Interviewer: The target is the uncharacterized protein RP505 from Rickettsia prowazekii: MINTNNYRIIAKRVISSATSALETLSNNIPSDFNRIIEFLLSFKGRIILTGIGKSGYIARKIAASFSSTGMPSFYLHPAEASHGDLGMITRNDLVMMLSNSGETKELFNIIEYCNNSSIKIAAMTMNKNSTLAKRSDFLLKIPECQEASLIGTPTISSLIMLSLGDAIMTVIHEERGFTRDDFKIYHPGGTIGANLTKIKNIMRSGDEIPLVYEDTSFTETIIIMNKKRLGCTLVTDKEQNLIGIITDGDLRRNIHDQIHLKTASSIMTKNPHYISSEIFAQEALNLMKAKNITNIPIVDDNIIIGIIHIHDLLSMGVS

The starting minibinder is: KVTEEEYEKAWEILKRLLYEFGGEYFPKPDYEDYYGYTEEEKKERRKLRDKLFSILEKIKEEQ

Co-folded model of the target and the binder:
């Protein structure tokens, strides 16, 4: 009798081993992590990643991730470096080397070159006593792990290295304050990708949403419009349902010598158009153009969750 | 304390922003290019906006 549960038992064991290894990494962030983050935040050069075999594939992925966050990065194959490409590496560069053992012979020429040229090395390795670790300026010691494969193929160690690389990228990205103005430069899909982006991924949310209550004074309404700088405000009832919008046009139609006595509800446009967070940016742009609206609220399940300005769509290349 | 004169000034500034310039009343700086403002128009709008906001904050404090 074939035990069909054996496939799932084996799969669960492998995934559980990976989870355990990642928990160990999370509880033992390498002691040089803060130092390398601080270096990278002030850094003006390139990050060159290298490794061989499976570590080479992880190095390539990390290099791509760093590039997408505005840190110029590329992969350098150890064999190509050994054939005279070492001169491409300068003192303005950081070389990040991935080696589980820290004794990968293919890296030794690069290590010697970097040391002799005062080029900084960041090691990602399990072995703090390895040649690579001892010769490096930064040590990202990853946890020792047993590979999930019976033949020792890198499985768990590759995931650990990838996760640590992604952590570095994410910390740098958050510390630099990646803005909507940066979105256009770093978006990988270009114009086609921008058109297929869902509104929920680009809308303004939280404190960025200009909101007033229906009984908010004209003066406070203008102050909110000025603070949020979207050329409008949304108007809600006491239960936070969307009941109106106030735009420049609404102000023009209602400006007179007693406007200071008015409230938001008396000057608003009632029942404004709104969209779901799940529509594509192109659909949103088409609707806004067809209705001649500059700002559109995003409402899911009767809850205001965002707002988008037409310029936000145009500036990222939606067409 | 907001004077009668300050209140009239705020009213005049608001009318200028609404009628003398196209586009949005309080755009973010990068939106100004979308509306095609000249550098002179951008400068004047920012000056008027800042003055209006100063007066409106005083009015809010009295309410």
């Amino acid at each position: 009798m074939i035990n069909t549960n054996n496939y799932r038992i084996i799969a669960k064991r492998v995934i559980s081993s990976a989870t355990s290894a990642l928990e160990t990494l999370s509880n033992n962030i390498p002691s040089d992590f803060n130092r390398i983050i601080e270096f990278l935040l002030s850094f003006k050069g390139r990050i060159i990643l290298t490794g061989i075999g499976k570590s080479g594939y992880i190095a390539r992925k990390i290099a791509a991730s760093f590039s997408s966050t505005g840190m110029p990065s590329f992969y350098l194959h150890p064999a190509e470096a050994s054939h005279g490409d070492l001169g491409m590496i300068t003192r303005n560069d950081l070389v990040m080397m991935l080696s589980n053992s820290g004794e990968t012979k293919e890296l030794f020429n690069i290590i010697e070159y970097c040391n002799n040229s005062s080029i900084k090395i960041a090691a990602m390795t399990m072995n703090k006593n390895s040649t690579l670790a001892k010769r490096s300026d930064f040590l990202l010691k990853i946890p020792e792990c047993q590979e999930a494969s019976l033949i020792g193929t890198p499985t768990i160690s590759s995931l650990i290295m990838l996760s640590l690389g992604d952590a570095i990228m994410t910390v740098i990205h958050e510390e630099r304050g990646f803005t909507r103005d940066d979105f256009k430069i770093y978006h990988p899909g270009g114009t086609i990708g921008a058109n297929l982006t869902k509104i929920k991924n680009i809308m303004r949310s939280g404190d960025e949403i200009p909101l007033v209550y229906e009984d908010t004074s004209f003066t406070e309404t203008i102050i909110i419009m000025n603070k949020k700088r979207l050329g409008c405000t949304l108007v809600t009832d006491k239960e936070q349902n969307l009941i109106g919008i106030i735009t420049d046009g609404d102000l023009r139609r209602n400006i007179h010598d007693q406007i200071h006595l008015k409230t938001a509800s008396s000057i608003m446009t009632k029942n404004p158009h709104y969209i779901s967070s799940e529509i594509f940016a192109q659909e949103a742009l088409n609707l806004m153009k067809a209705k001649n609206i500059t700002n559109i609220p995003i409402v899911d399940d009767n809850i205001i969750i965002g707002i988008i300005h037409i310029h936000d769509l145009l500036s990222m290349g939606v067409s | 304390k907001v004077t009668e004169e300050e209140y009239e000034k705020a009213w005049e500034i608001l009318k200028r922003l609404l009628y003398e310039f196209g586009g949005e009343y309080f755009p973010k700086p990068d939106y100004e290019d979308y509306y095609g403002y000249t550098e002179e128009e951008k400068k004047e709008r920012r000056k008027l906006r800042d003055k209006l906001f100063s007066i409106l904050e005083k009015i809010k404090e009295e309410q």

Designer: Every structure and outcome here comes from computation, with nothing measured.

Interviewer: What does Pro27→Lys + Glu57→Ile do to the binder?

Designer: Computed binding stays about level, so the parent is kept. In the loop, proline only grazes target Arg229, and lysine reaches more neighbours just as lightly. In helix 3, Ile57 rests against target Ile223, which glutamate hardly met, but binder Lys28 stops packing against target Arg204 and Arg229. These changes may offset each other.

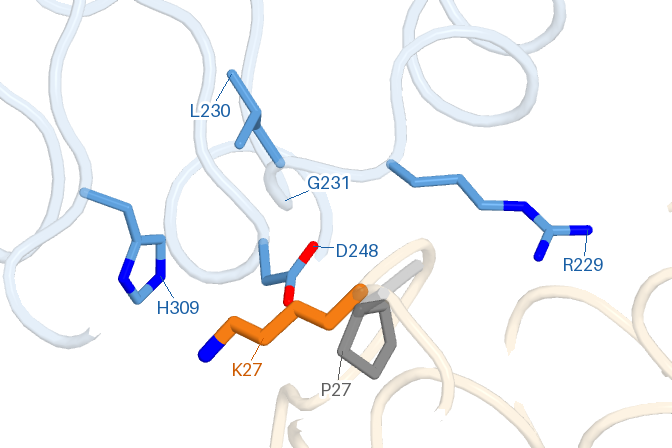
Pro27→Lys, with the old side chain gray, the new one orange, and target Arg229, Leu230, Gly231, Asp248 and His309 blue. Here and below, any dashes link polar atoms that lie close in one sampled model; the text counts only contacts that most of the models share.

Interviewer: And Leu14→Asp, in helix 1?

Designer: That is a large predicted loss, and leucine stays. Leu14 lies against target Phe218 and Ile255, whereas the mutant cannot be placed reliably on the target. The likely cause is the cost of taking a charged carboxylate out of water and into a hydrophobic patch.

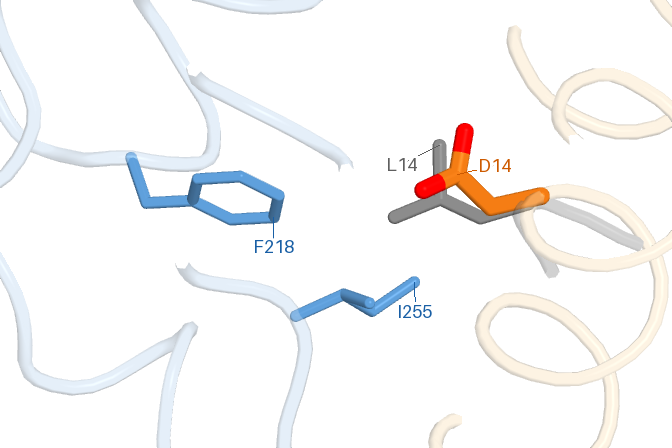
Leu14→Asp, overlaid on the parent's pose, with target Phe218 and Ile255.

Interviewer: How about Leu14→Phe?

Designer: Predicted binding is essentially unchanged, and the parent stands. The ring keeps target Phe218 and Ile255 and adds Ile222 and Leu251, while binder Lys15 loses its contact with Ile255. The patch seems to accept a larger hydrophobic group without rewarding it.

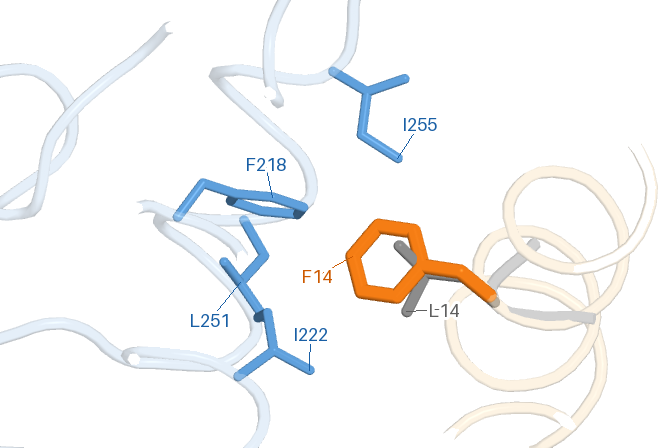
Leu14→Phe among target Phe218, Ile222, Leu251 and Ile255.

Interviewer: What comes of Glu24→Gln + Lys60→His?

Designer: The modelled interface is about as good as before, so neither is adopted. Loop residue 24 trades its hydrogen bond and packing with target His309 for a backbone hydrogen bond to Asp248. In helix 3, His60 still meets target Ile223 but lacks lysine's salt bridge to Glu220. Neither lost polar contact looks indispensable.

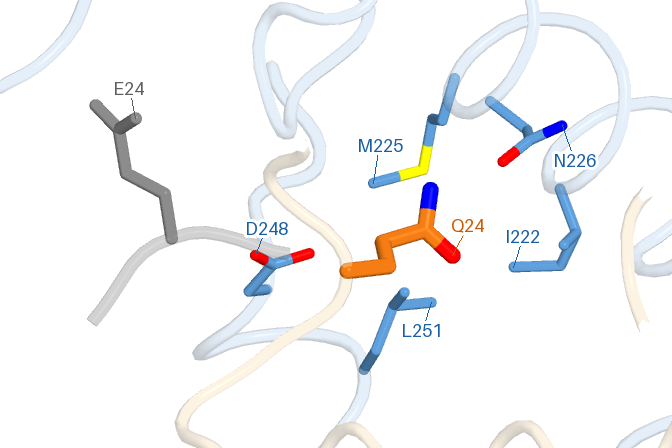
Glu24→Gln, with target Ile222, Met225, Asn226, Asp248 and Leu251.

Interviewer: And Tyr35→His, in helix 2?

Designer: There is no real change in computed binding, and tyrosine remains. It only brushes target His309, and histidine finds no lasting partner, which suggests a peripheral position. Elsewhere, binder Gln63 loses its hydrogen bond to target Ser217 at no evident cost.

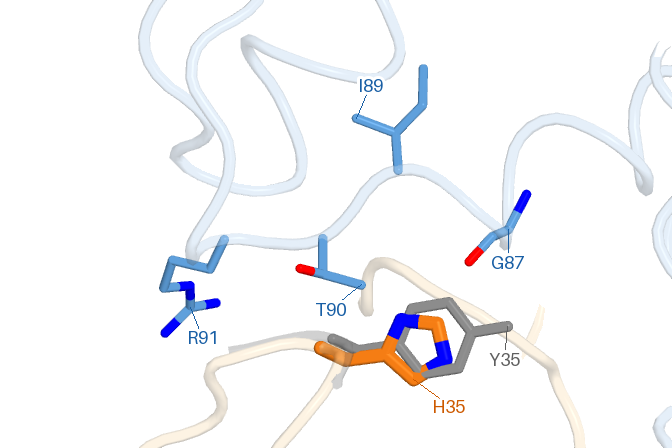
Tyr35→His, with target Gly87, Ile89, Thr90 and Arg91.

Interviewer: How does Glu57→Tyr + Gln63→Glu fare?

Designer: This mutant is a better predicted binder and becomes the parent. Tyr57 lies against target Ile223, a nonpolar surface that plausibly suits a ring better than a carboxylate. At the binder's tail, Glu63 keeps the hydrogen bond to target Ser217. Binder Phe53 also exchanges target Lys227 for Ile222, while binder Phe26 leaves Met225. Since the mutations come together, neither can take sole credit.

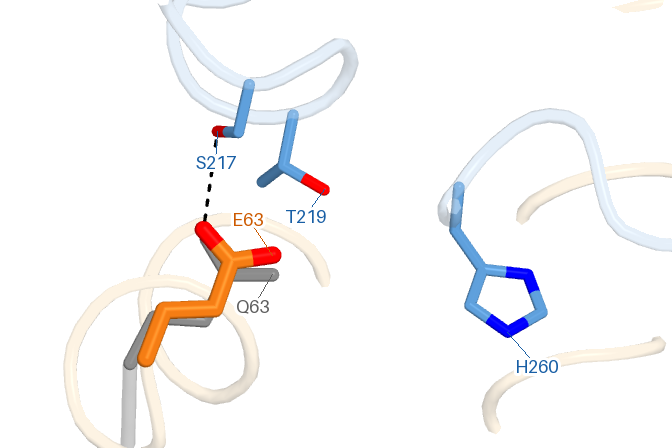
Gln63→Glu, with target Ser217, Thr219 and His260.

Interviewer: What about Tyr25→Ile, in the loop?

Designer: Computed binding goes up, and isoleucine is carried forward. Its own contacts don't explain why: tyrosine's backbone hydrogen bond to target Asp248 disappears, and Ile25 has no consistent partner in this model. The benefit may be indirect, because the binder shifts, bringing its Leu18 against target Ile255 and its Phe26 against target Met225 and Gly231.

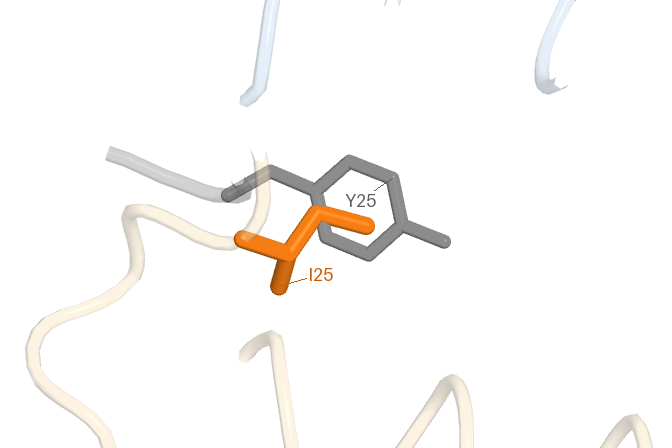
Tyr25→Ile, with no target residue near enough to be drawn.

Interviewer: What happens with Pro27→Thr + Lys60→Tyr?

Designer: The pair is predicted to weaken binding and is dropped. Thr27 replaces proline's packing against target Arg229 with a backbone hydrogen bond, and Tyr60 meets target Glu220 and Ile223 as lysine does. The pose moves, so binder Glu24 gains hydrogen bonds to target Thr294 and His309, but binder Phe26 and Pro29 lose some packing. A rearranged loop may be responsible, though the two mutations can't be separated.

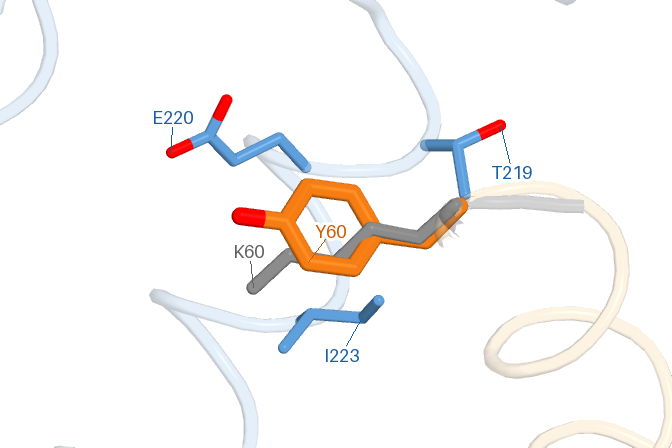
Lys60→Tyr beside target Thr219, Glu220 and Ile223.

Interviewer: And Trp11→Phe, in helix 1?

Designer: The modelled interface improves, making this the new parent. Tryptophan leans on target His260, whereas phenylalanine, with the binder repositioned, lies along Ile255, His256 and Asp257. The smaller ring probably fits that target loop more easily. Binder Tyr34 also regains contact with target His311, although the binder's loop gives up some packing.

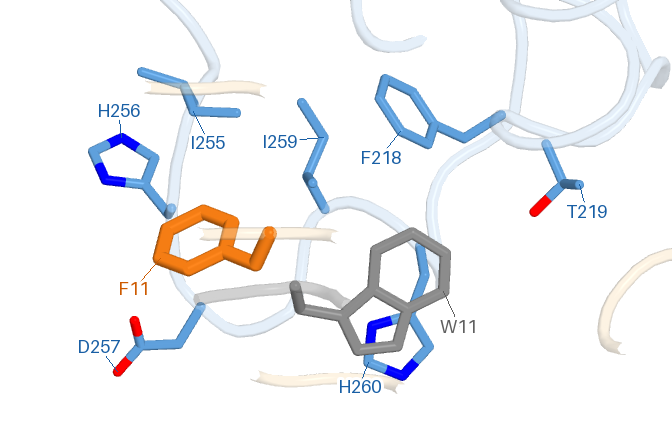
Trp11→Phe, with nearby target residues including Ile255, His256, Asp257 and His260.

Interviewer: What does Phe26→Pro + Tyr34→Leu give?

Designer: A far poorer predicted binder, so both aromatics stay. In the loop, Pro26 retains target Met225 and Asn226 but no longer reaches Ile222. In helix 2, Leu34 loses tyrosine's packing against target His311 and its hydrogen bond to target Arg46. The pose changes too, costing binder Leu18 its backbone hydrogen bond to target Arg252. Lost ring surface or proline's backbone constraint could each contribute.

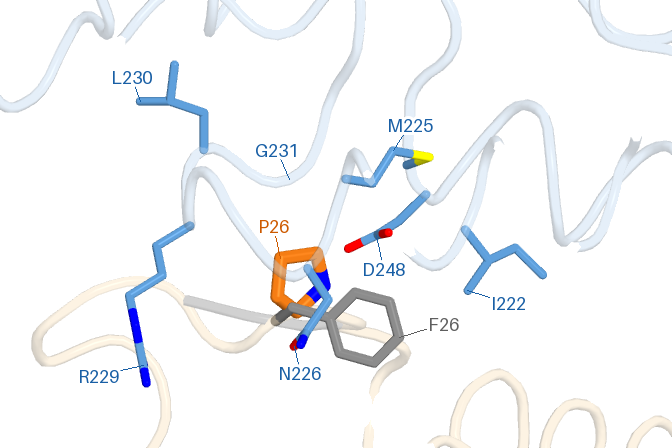
Phe26→Pro, with target residues including Ile222, Met225 and Asn226.

Interviewer: How about Glu24→Val + Phe53→His?

Designer: Computed binding goes down, and the parent is retained. Val24 keeps target Gly231 but loses the hydrogen bond and packing with His309. In helix 3, His53 hydrogen-bonds to target Asn226 but gives up phenylalanine's contacts with Ile222 and Ile223. Because the Gln24 mutant tolerates losing His309, I suspect the missing hydrophobic packing at 53, but that mutation isn't tested alone.

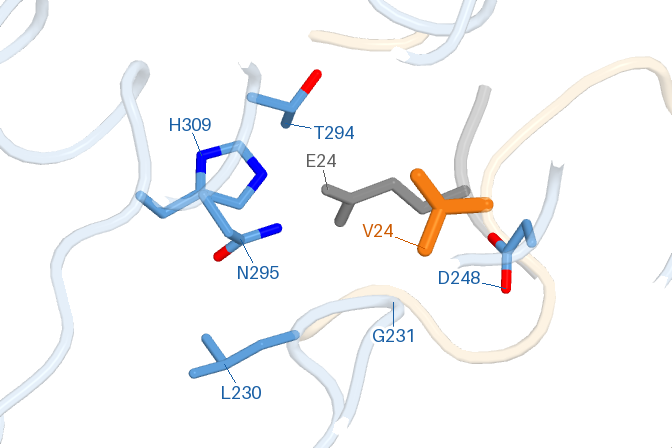
Glu24→Val, with target residues including Gly231, Thr294 and His309.

Interviewer: And Pro27→Trp?

Designer: It brings a predicted loss, so proline stays. Both residues only skim target Arg229, with tryptophan also grazing Gly231, and binder Phe11 slips off target Asp257. The contacts explain little here. Proline may help shape the loop, yet the Lys27 double mutant holds level without it.

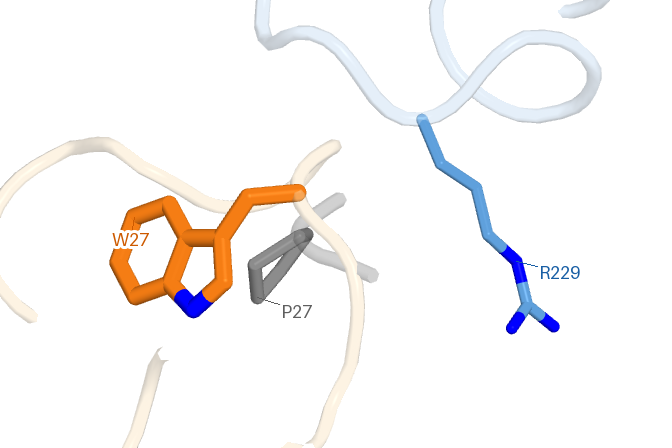
Pro27→Trp next to target Arg229.

Interviewer: What is the effect of Leu18→Tyr, in helix 1?

Designer: The modelled interface deteriorates, and leucine is kept. Tyrosine preserves packing against target Asp248, Leu251 and Arg252, adding Ile255 and a hydrogen bond to Asp248. However, the backbone hydrogen bond to Arg252 goes, and as the binder moves, its Tyr19 and Tyr34 stop packing against target Arg252 and His311 respectively. The longer side chain may push the helix out of its preferred seat.

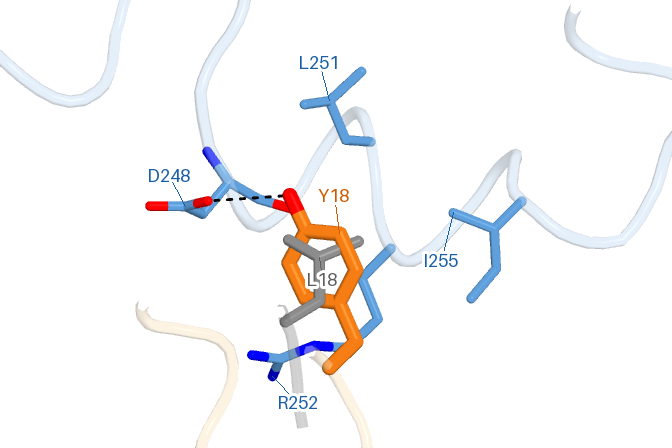
Leu18→Tyr among target Asp248, Leu251, Arg252 and Ile255.

Interviewer: And Asp30→Glu + Lys60→Ala?

Designer: Together they are predicted to strengthen binding, and both are kept. In helix 2, Asp30 has no regular partner, while the longer Glu30 just reaches target Arg204. Ala60 gives up the salt bridge to target Glu220 and most contact with Ile223. Glutamate might ease the repulsion between binder Lys28 and target Arg204, but such faint contacts establish neither the reason nor which mutation matters.

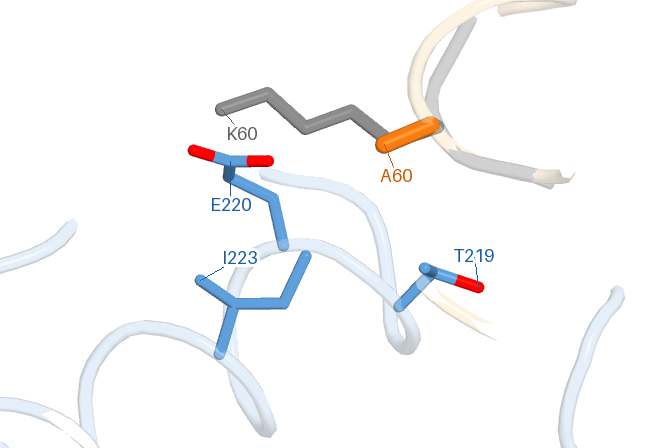
Lys60→Ala beside target Thr219, Glu220 and Ile223.

Interviewer: Which design ranks highest overall?

Designer: The one carrying Trp11→Phe + Tyr25→Ile + Asp30→Glu + Glu57→Tyr + Lys60→Ala + Gln63→Glu. It is a far better predicted binder than the start, with a confidently modelled interface. Its sequence is: KVTEEEYEKAFEILKRLLYEFGGEIFPKPEYEDYYGYTEEEKKERRKLRDKLFSILYKIAEEE

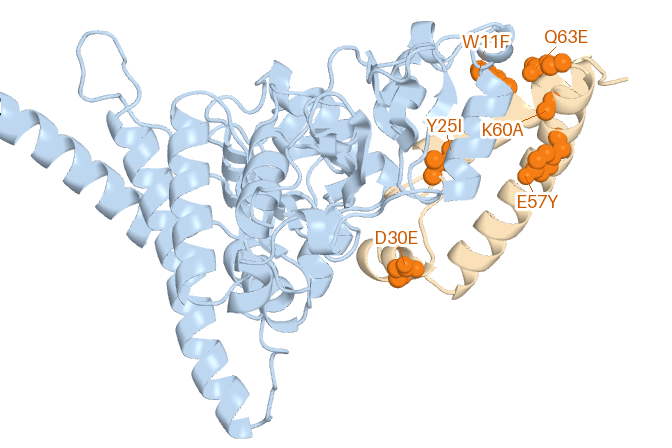
The whole final complex, with the target pale blue, the binder pale orange, and side chains that differ from the start as orange spheres.

Interviewer: So what does this target want from a binder?

Designer: The predictions favor well-fitted hydrophobic side chains on helices 1 and 3. On helix 1, that means phenylalanine at 11 along target Ile255 to Asp257, leucine or phenylalanine at 14 against target Phe218, and leucine at 18 by target Leu251, with binder Tyr19 hydrogen-bonding to the backbone of target Arg252. Binder Phe53, Leu56 and Tyr57, joined by Phe26 from the loop, cover the target patch around Ile222, Ile223 and Asn226.

Polar contacts surround these in the favored model. Binder Glu24 hydrogen-bonds to target His309, Tyr31 to target Arg204 and Asp312, and Glu63 to target Ser217. Ile25 makes a backbone hydrogen bond to target Asp248 in this pose, Lys28 makes one to target Arg229, and Tyr34 rests on target His311. A salt bridge from position 60 appears dispensable.

The predictions disfavor aspartate at 14 above all among single mutations, along with tyrosine at 18 and tryptophan at 27. With less certainty, since the evidence comes from pairs, they favor keeping Phe26, Tyr34 and Phe53. Extra contacts from a bigger side chain need not bring a predicted gain when its neighbours lose theirs.